Researcher: The site on the target, Protein TonB, mixes exposed valines with aspartates and lysines across helix, strand and loop. How does a nanobody cover the greasy part while accommodating both kinds of charge?

The target sequence is MMVCAGMVMAAGPMLAAPAAFAGDAGLVAKKRVAPVYPRGAERRKIEGHVVVTYNVNTDGSVSDVAVAEAVPEGVFDDAAVKAVSKWKYKPIESPVKGARAKIGFKLQS

The starting nanobody is QVQLQESGGGLVQAGGSLRLSCAASGRTSSIFAMGWFRQAPGKEREFVAAIILSAGYRKYVDSVKGRFTISRDNSKNTVYLEMNSLKPEDTAVYYCGAAADSVYYLNDADEYDYWGQGTQVTVSS

In silico complex, binder last:
């Protein structure tokens, strides 16, 4: 089962708690890096999301990071991918393929 | 400091293939992403492809998708650009760039901290 990760740049108690959930794969986040809101998008008040896919290696590192969906296209892709590229999970007995994370970019008004 | 050395350029007929290499040395642990840019005479340097070294995320300009492939070696100190189905409009000096994890946009040449000297690719019709 794929687990979506929600990442919120604005303050909110319930949104700050959720992270990508490890389903039957047994994934436990060890390090979760938040994306940096692109400065141009922040100034222009653009919001959106990116769905990122990736594999988790047995040592807990991520690989084969790719963008499955980006709204709007070309705005948040690199920020989301840069953050996910730095994620770490607790080591696992066998690799997990096709993990998913939905990364939201929301501004606090 | 980081030094970048490109190789693999040359003259090739349209439809042909070339493989470019870019070897990084020095403080290579500081490199987050590497990319290929190209500059044709009288034009500005344009993005071709980039890779995040640790994660293997690859980004391409639309005009080369399906024809070019960026990759890296096991050490993650060398990146490659495999160029297939080459066209005369691919003629340019190809530059390798390296960026620290402060990079915001992988396709923005201004965000790359280190550059190689470039390697010429010429595609004849």
């Amino acid at each position: 089962m794929m687990v979506c990760a929600g990442m919120v740049m604005a303050a909110g108690p319930m949104l700050a708690a959720p992270a990508a959930f490890a389903g039957d794969a047994g994934l436990v986040a060890k390090k979760r890096v938040a994306p940096v809101y692109p400065r141009g998008a922040e100034r222009r008040k653009i919001e959106g999301h990116v769905v990122v896919t990736y594999n988790v290696n047995t040592d807990g590192s991520v690989s084969d990071v790719a963008v499955a969906e980006a709204v709007p296209e070309g705005v948040f892709d690199d920020a989301a991918v840069k953050a996910v590229s730095k994620w770490k999970y607790k080591p696992i007995e066998s690799p997990v393929k096709g993990a998913r994370a939905k990364i939201g970019f929301k501004l606090q008004s | 400091q980081v030094q970048l050395q490109e190789s693999g350029g040359g003259l090739v007929q349209a439809g042909g293939s070339l493989r470019l290499s870019c070897a990084a040395s020095g403080r290579t642990s500081s490199i987050f992403a590497m990319g290929w840019f190209r500059q044709a005479p009288g034009k500005e340097r344009e993005f071709v492809a980039a890779i995040i070294l640790s994660a293997g995320y690859r980004k391409y300009v639309d005009s080369v998708k399906g024809r070019f492939t960026i990759s890296r070696d096991n050490s993650k100190n060398t990146v490659y650009l495999e160029m297939n189905s080459l066209k005369p409009e691919d003629t340019a000096v190809y530059y390798c760039g390296a960026a620290a994890d402060s990079v915001y946009y992988l396709n923005d040449a201004d965000e790359y901290d280190y550059w190689g000297q470039g390697t010429q690719v010429t595609v004849s019709s």

Modeller: Every structure and outcome here is computed, so nothing about binding has been measured. Numbering runs sequentially along each chain, not by an antibody scheme.

In CDR1, binder F32 lies against target K82 and K86. In CDR2, A55 hydrogen-bonds backbone to backbone with target D64 and V65, Y57 covers a valine patch, and K59 forms a salt bridge with target D78. CDR3 meets target D78, K82 and K86, and also reaches V36.

Researcher: The first round is Y57Q+N107F, in CDR2 and CDR3. What happens?

Modeller: The modelled interface deteriorates sharply. Binder Y57 covers target V65, V67 and V81, while N107 only grazes D78. The variant has no reliable placement. Losing a ring over the valines is a plausible cause, but the edits are not separated.

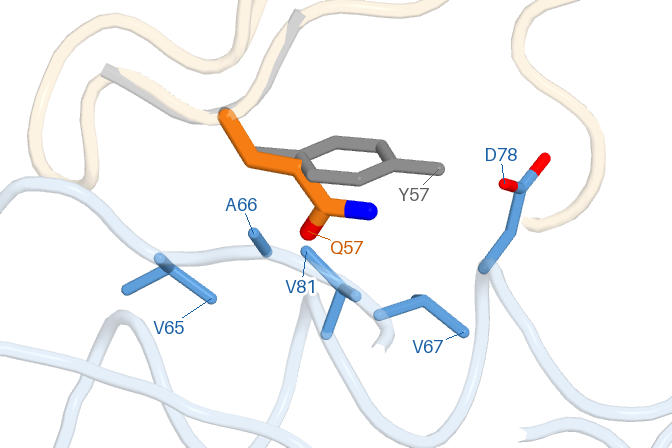
Y57Q laid onto the earlier pose near target V65, V67 and V81, with the old side chain gray, the new one orange and target residues blue. The close-ups each come from a single predicted structure, whose polar contacts are dashed; some don't hold up in repeat predictions, and the text doesn't count them.

Researcher: What about V103L+Y105H, both in CDR3?

Modeller: This scores above the start and becomes the running best. Binder L103 keeps valine's backbone hydrogen bond to target K82. Y105 brushes target P38 and D78, whereas H105 brushes only D78, and binder F32 loses its contact with K86. These contacts do not explain the gain, and this round cannot credit either edit.

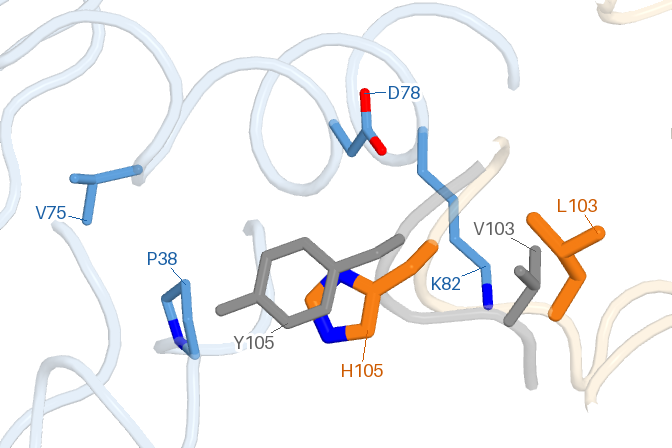
V103L+Y105H with target P38, V75, D78 and K82.

Researcher: And H105N at that same position?

Modeller: It scores far below the running best. Histidine and asparagine both make only glancing contact with target D78, so the contacts leave the drop unexplained. H105 stays.

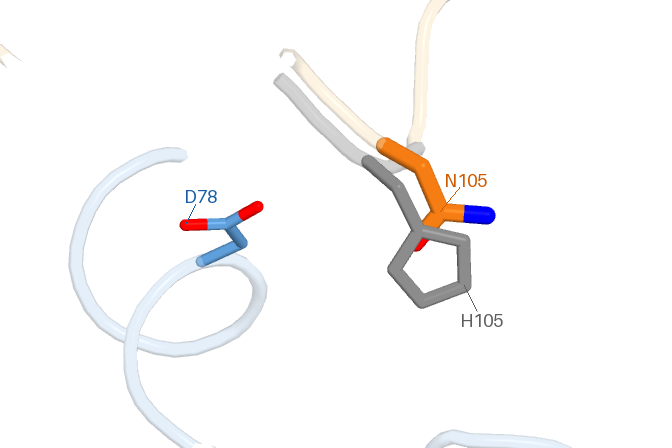
H105N beside target D78.

Researcher: How does F32W fare in CDR1?

Modeller: The modelled interface deteriorates greatly. Binder F32 rests on target K82, whose hydrocarbon stem suits a nonpolar ring. With tryptophan, no dependable pose emerges, perhaps because the larger ring does not fit.

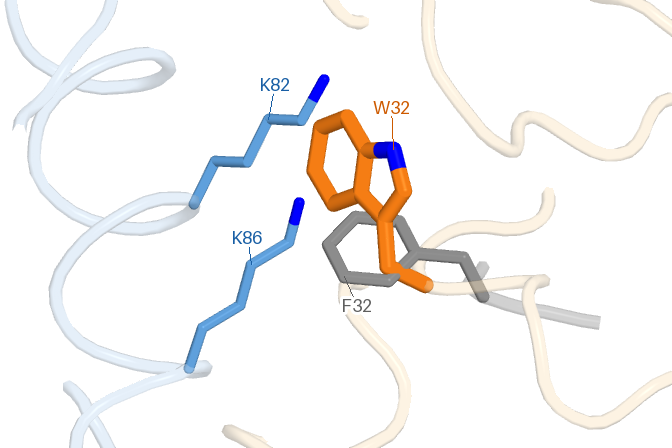
F32W with target K82 and K86.

Researcher: And the smaller residue, F32S?

Modeller: That also lands far below the running best. Phenylalanine's packing on target K82 gives way to an uncertain pose. A small polar serine presumably offers too little surface to cover the lysine stem.

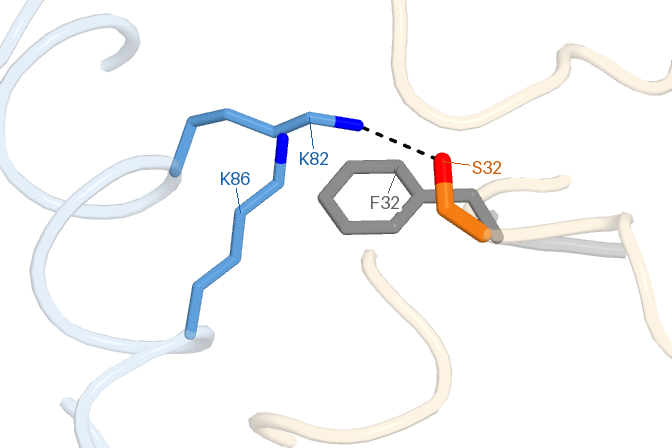
F32S with target K82 and K86.

Researcher: What does A55S do in CDR2?

Modeller: The modelled interface improves, and S55 joins the running best. Like alanine, serine bonds through its backbone to target D64 and V65 and sits against V65 and S85. It adds a hydrogen bond to S85, and binder I52 gains packing on target V81. The hydroxyl probably helps by finding a polar partner while adding little bulk.

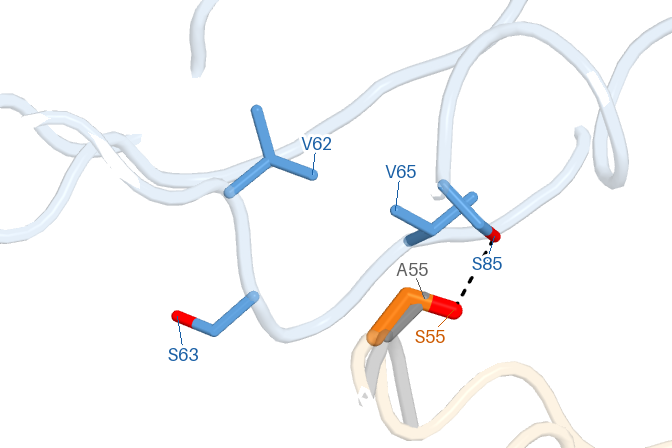
A55S with target V62, S63, V65 and S85.

Researcher: Back in CDR3, what about Y104P?

Modeller: It scores far below the running best. Binder Y104 leans on target V36, but the proline variant cannot be placed with confidence. Proline restricts the backbone and lacks an amide hydrogen, so it may distort the loop beside L103's bond to target K82.

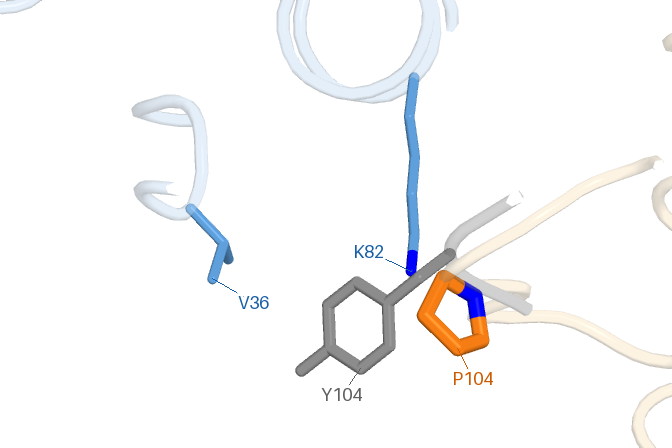
Y104P with target V36 and K82.

Researcher: And Y104E?

Modeller: This one scores above the running best and is carried forward. The packing on target V36 disappears, and binder E104 only skims D78 and K82. Binder D101 also loses a salt bridge to K82 that the preceding design has. Negative charge near the lysines might help, but the contacts do not establish that. The V36 contact looks dispensable, which points to backbone strain as proline's problem.

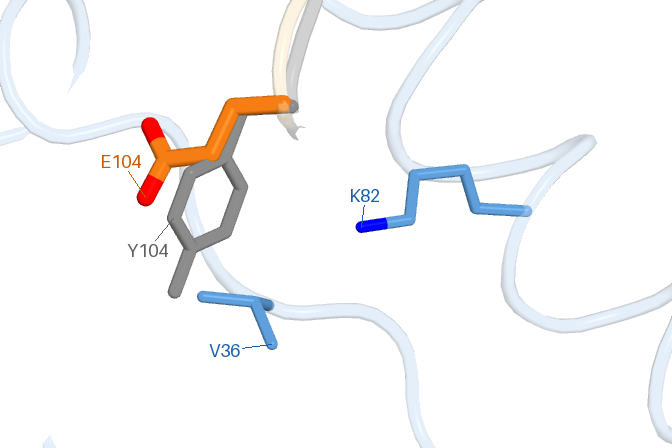
Y104E with target V36 and K82.

Researcher: How about F32H+Y57N, across CDR1 and CDR2?

Modeller: The modelled interface deteriorates severely. In the running best, binder F32 again touches both target K82 and K86, and Y57 spans V65, A66, V67 and V81. The variant has no settled pose. Both edits put more polar groups against hydrocarbon, so either could be responsible.

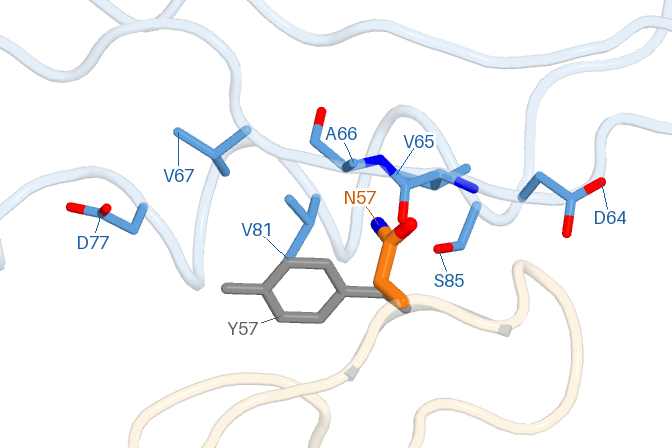
Y57N laid onto the earlier pose near target V65, A66, V67 and V81.

Researcher: What comes of D101W+L106Y in CDR3?

Modeller: The pair scores far below the running best. Binder D101 packs and forms a salt bridge with target K86, and has a backbone hydrogen bond to K82. L106 lies against target D78 and bonds to it through the backbone. No trustworthy pose remains with the aromatics. Lost charge pairing or crowding could each explain that.

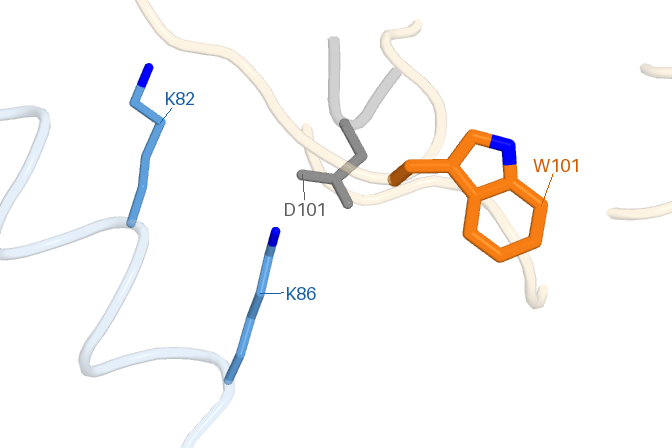
D101W with target K82 and K86.

Researcher: And Y57D+L106N, in CDR2 and CDR3?

Modeller: Again the modelled interface deteriorates heavily. Binder Y57's cover of the valines and L106's hold on target D78 give way to an unresolved placement. Burying aspartate against valines should be costly, and asparagine is more polar than leucine, but their shares are unknown.

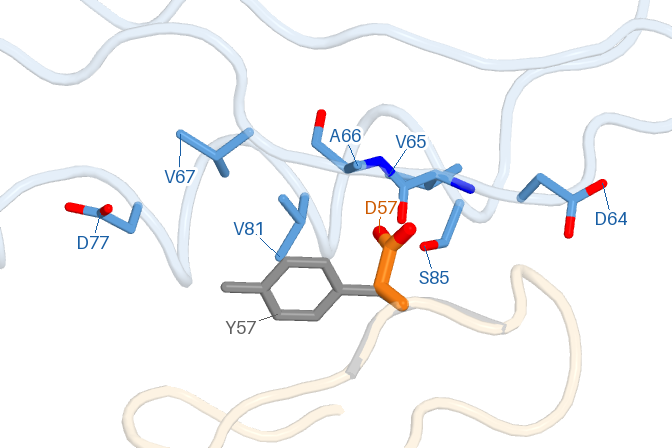
Y57D laid onto the earlier pose near target V65, A66, V67 and V81.

Researcher: What about S55Y+Y57F within CDR2?

Modeller: It falls far below the running best. Binder S55 fits against target V65 and S85, with Y57 on the adjoining valines, but the variant has no credible pose. Tyrosine may be too bulky where alanine and serine fit. Phenylalanine only removes a hydroxyl, yet this pairing cannot show that it is harmless.

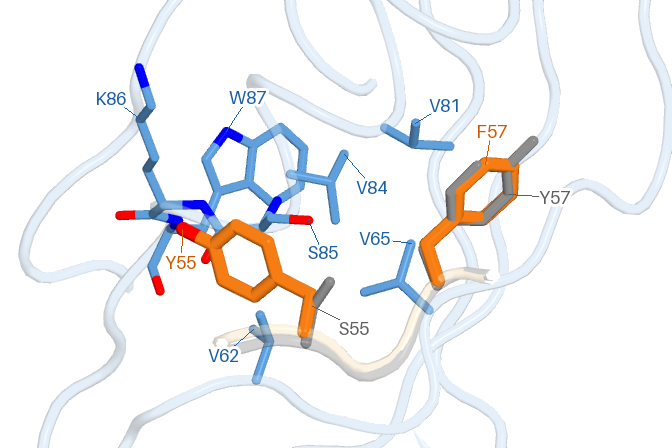
S55Y+Y57F laid onto the earlier pose near target V65, V81 and S85.

Researcher: How does I52L+D101Y turn out, in CDR2 and CDR3?

Modeller: The modelled interface deteriorates by a wide margin. Binder I52 nestles against target V81 and S85, and D101 pairs with K86. The variant's position is uncertain. Leucine shifts the side-chain branch and tyrosine removes the charge, and either might upset the fit.

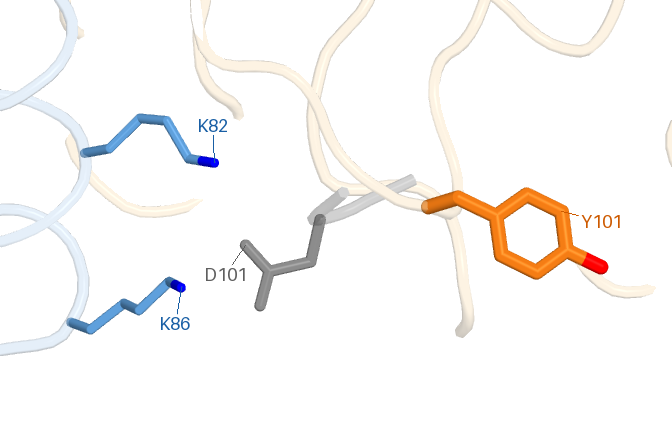
D101Y laid onto the earlier pose near target K82 and K86.

Researcher: What does F32L do in CDR1?

Modeller: It scores far below the running best. Binder F32 lies across target K82 and K86, whereas leucine yields no reliable pose. Alongside tryptophan and serine, this suggests that the site needs phenylalanine's size and flat shape, beyond mere greasiness.

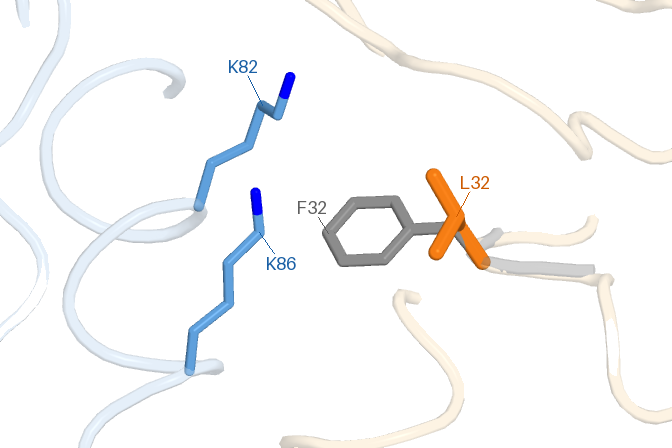
F32L laid onto the earlier pose near target K82 and K86.

Researcher: And E111D, further along CDR3?

Modeller: The modelled interface is essentially unchanged, so E111 stays. Neither acid keeps steady contact with the target. Binder D101 regains its salt bridge to target K82, with no evident benefit.

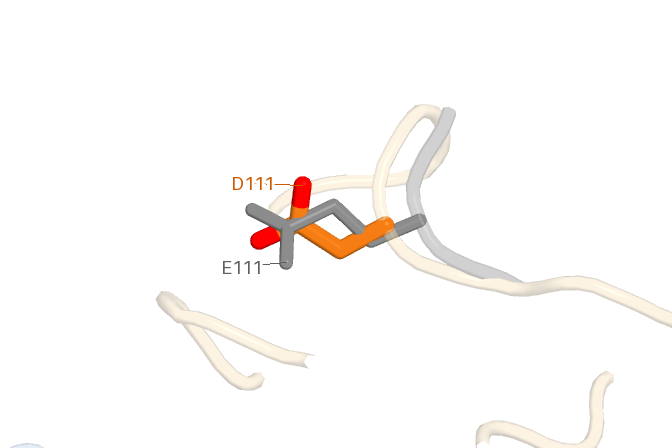
E111D, with no target residue close enough to be drawn.

Researcher: What about the CDR3 reversal L103V?

Modeller: It scores about level with the running best, which keeps L103. Both residues make the backbone hydrogen bond to target K82, though binder Y57 loses contact with target A66. This hints that Y105H drove the earlier paired gain, but the surrounding sequence has since changed.

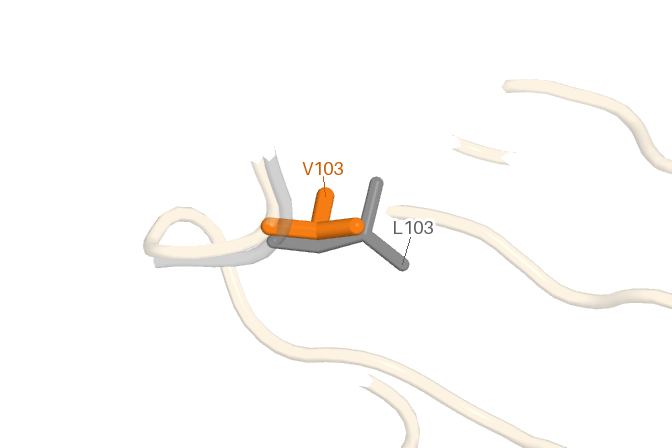
L103V, with no target residue close enough to be drawn.

Researcher: That is the last round. Which design is best overall?

Modeller: The one carrying A55S+V103L+Y104E+Y105H. It scores far above the start, and its predicted interface is confident.

Its sequence is QVQLQESGGGLVQAGGSLRLSCAASGRTSSIFAMGWFRQAPGKEREFVAAIILSSGYRKYVDSVKGRFTISRDNSKNTVYLEMNSLKPEDTAVYYCGAAADSLEHLNDADEYDYWGQGTQVTVSS

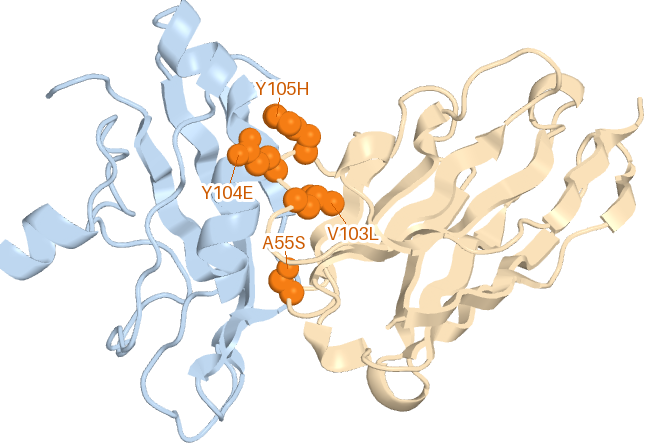
The final complex, with the target pale blue, the binder pale orange and side chains that differ from the start as orange spheres.

Researcher: So what does this target want from a binder?

Modeller: The predictions favor phenylalanine at binder position 32 against target K82 and K86, and a small serine at 55, bonded to D64, V65 and S85. Binder I52 and Y57 cover the valine patch, K59 and L106 hold target D78, and D101 pairs with K86. Support for those is less direct, since K59 is never edited and the others change only in pairs.

In CDR3, leucine or valine serves at 103, where the backbone makes the bond. Glutamate is favored at 104 and histidine at 105, for reasons the contacts leave open. The predictions argue against replacing F32, proline at 104 and asparagine at 105. More tentatively, they disfavor small polar residues at 57 and bulky aromatics at 55 or 101.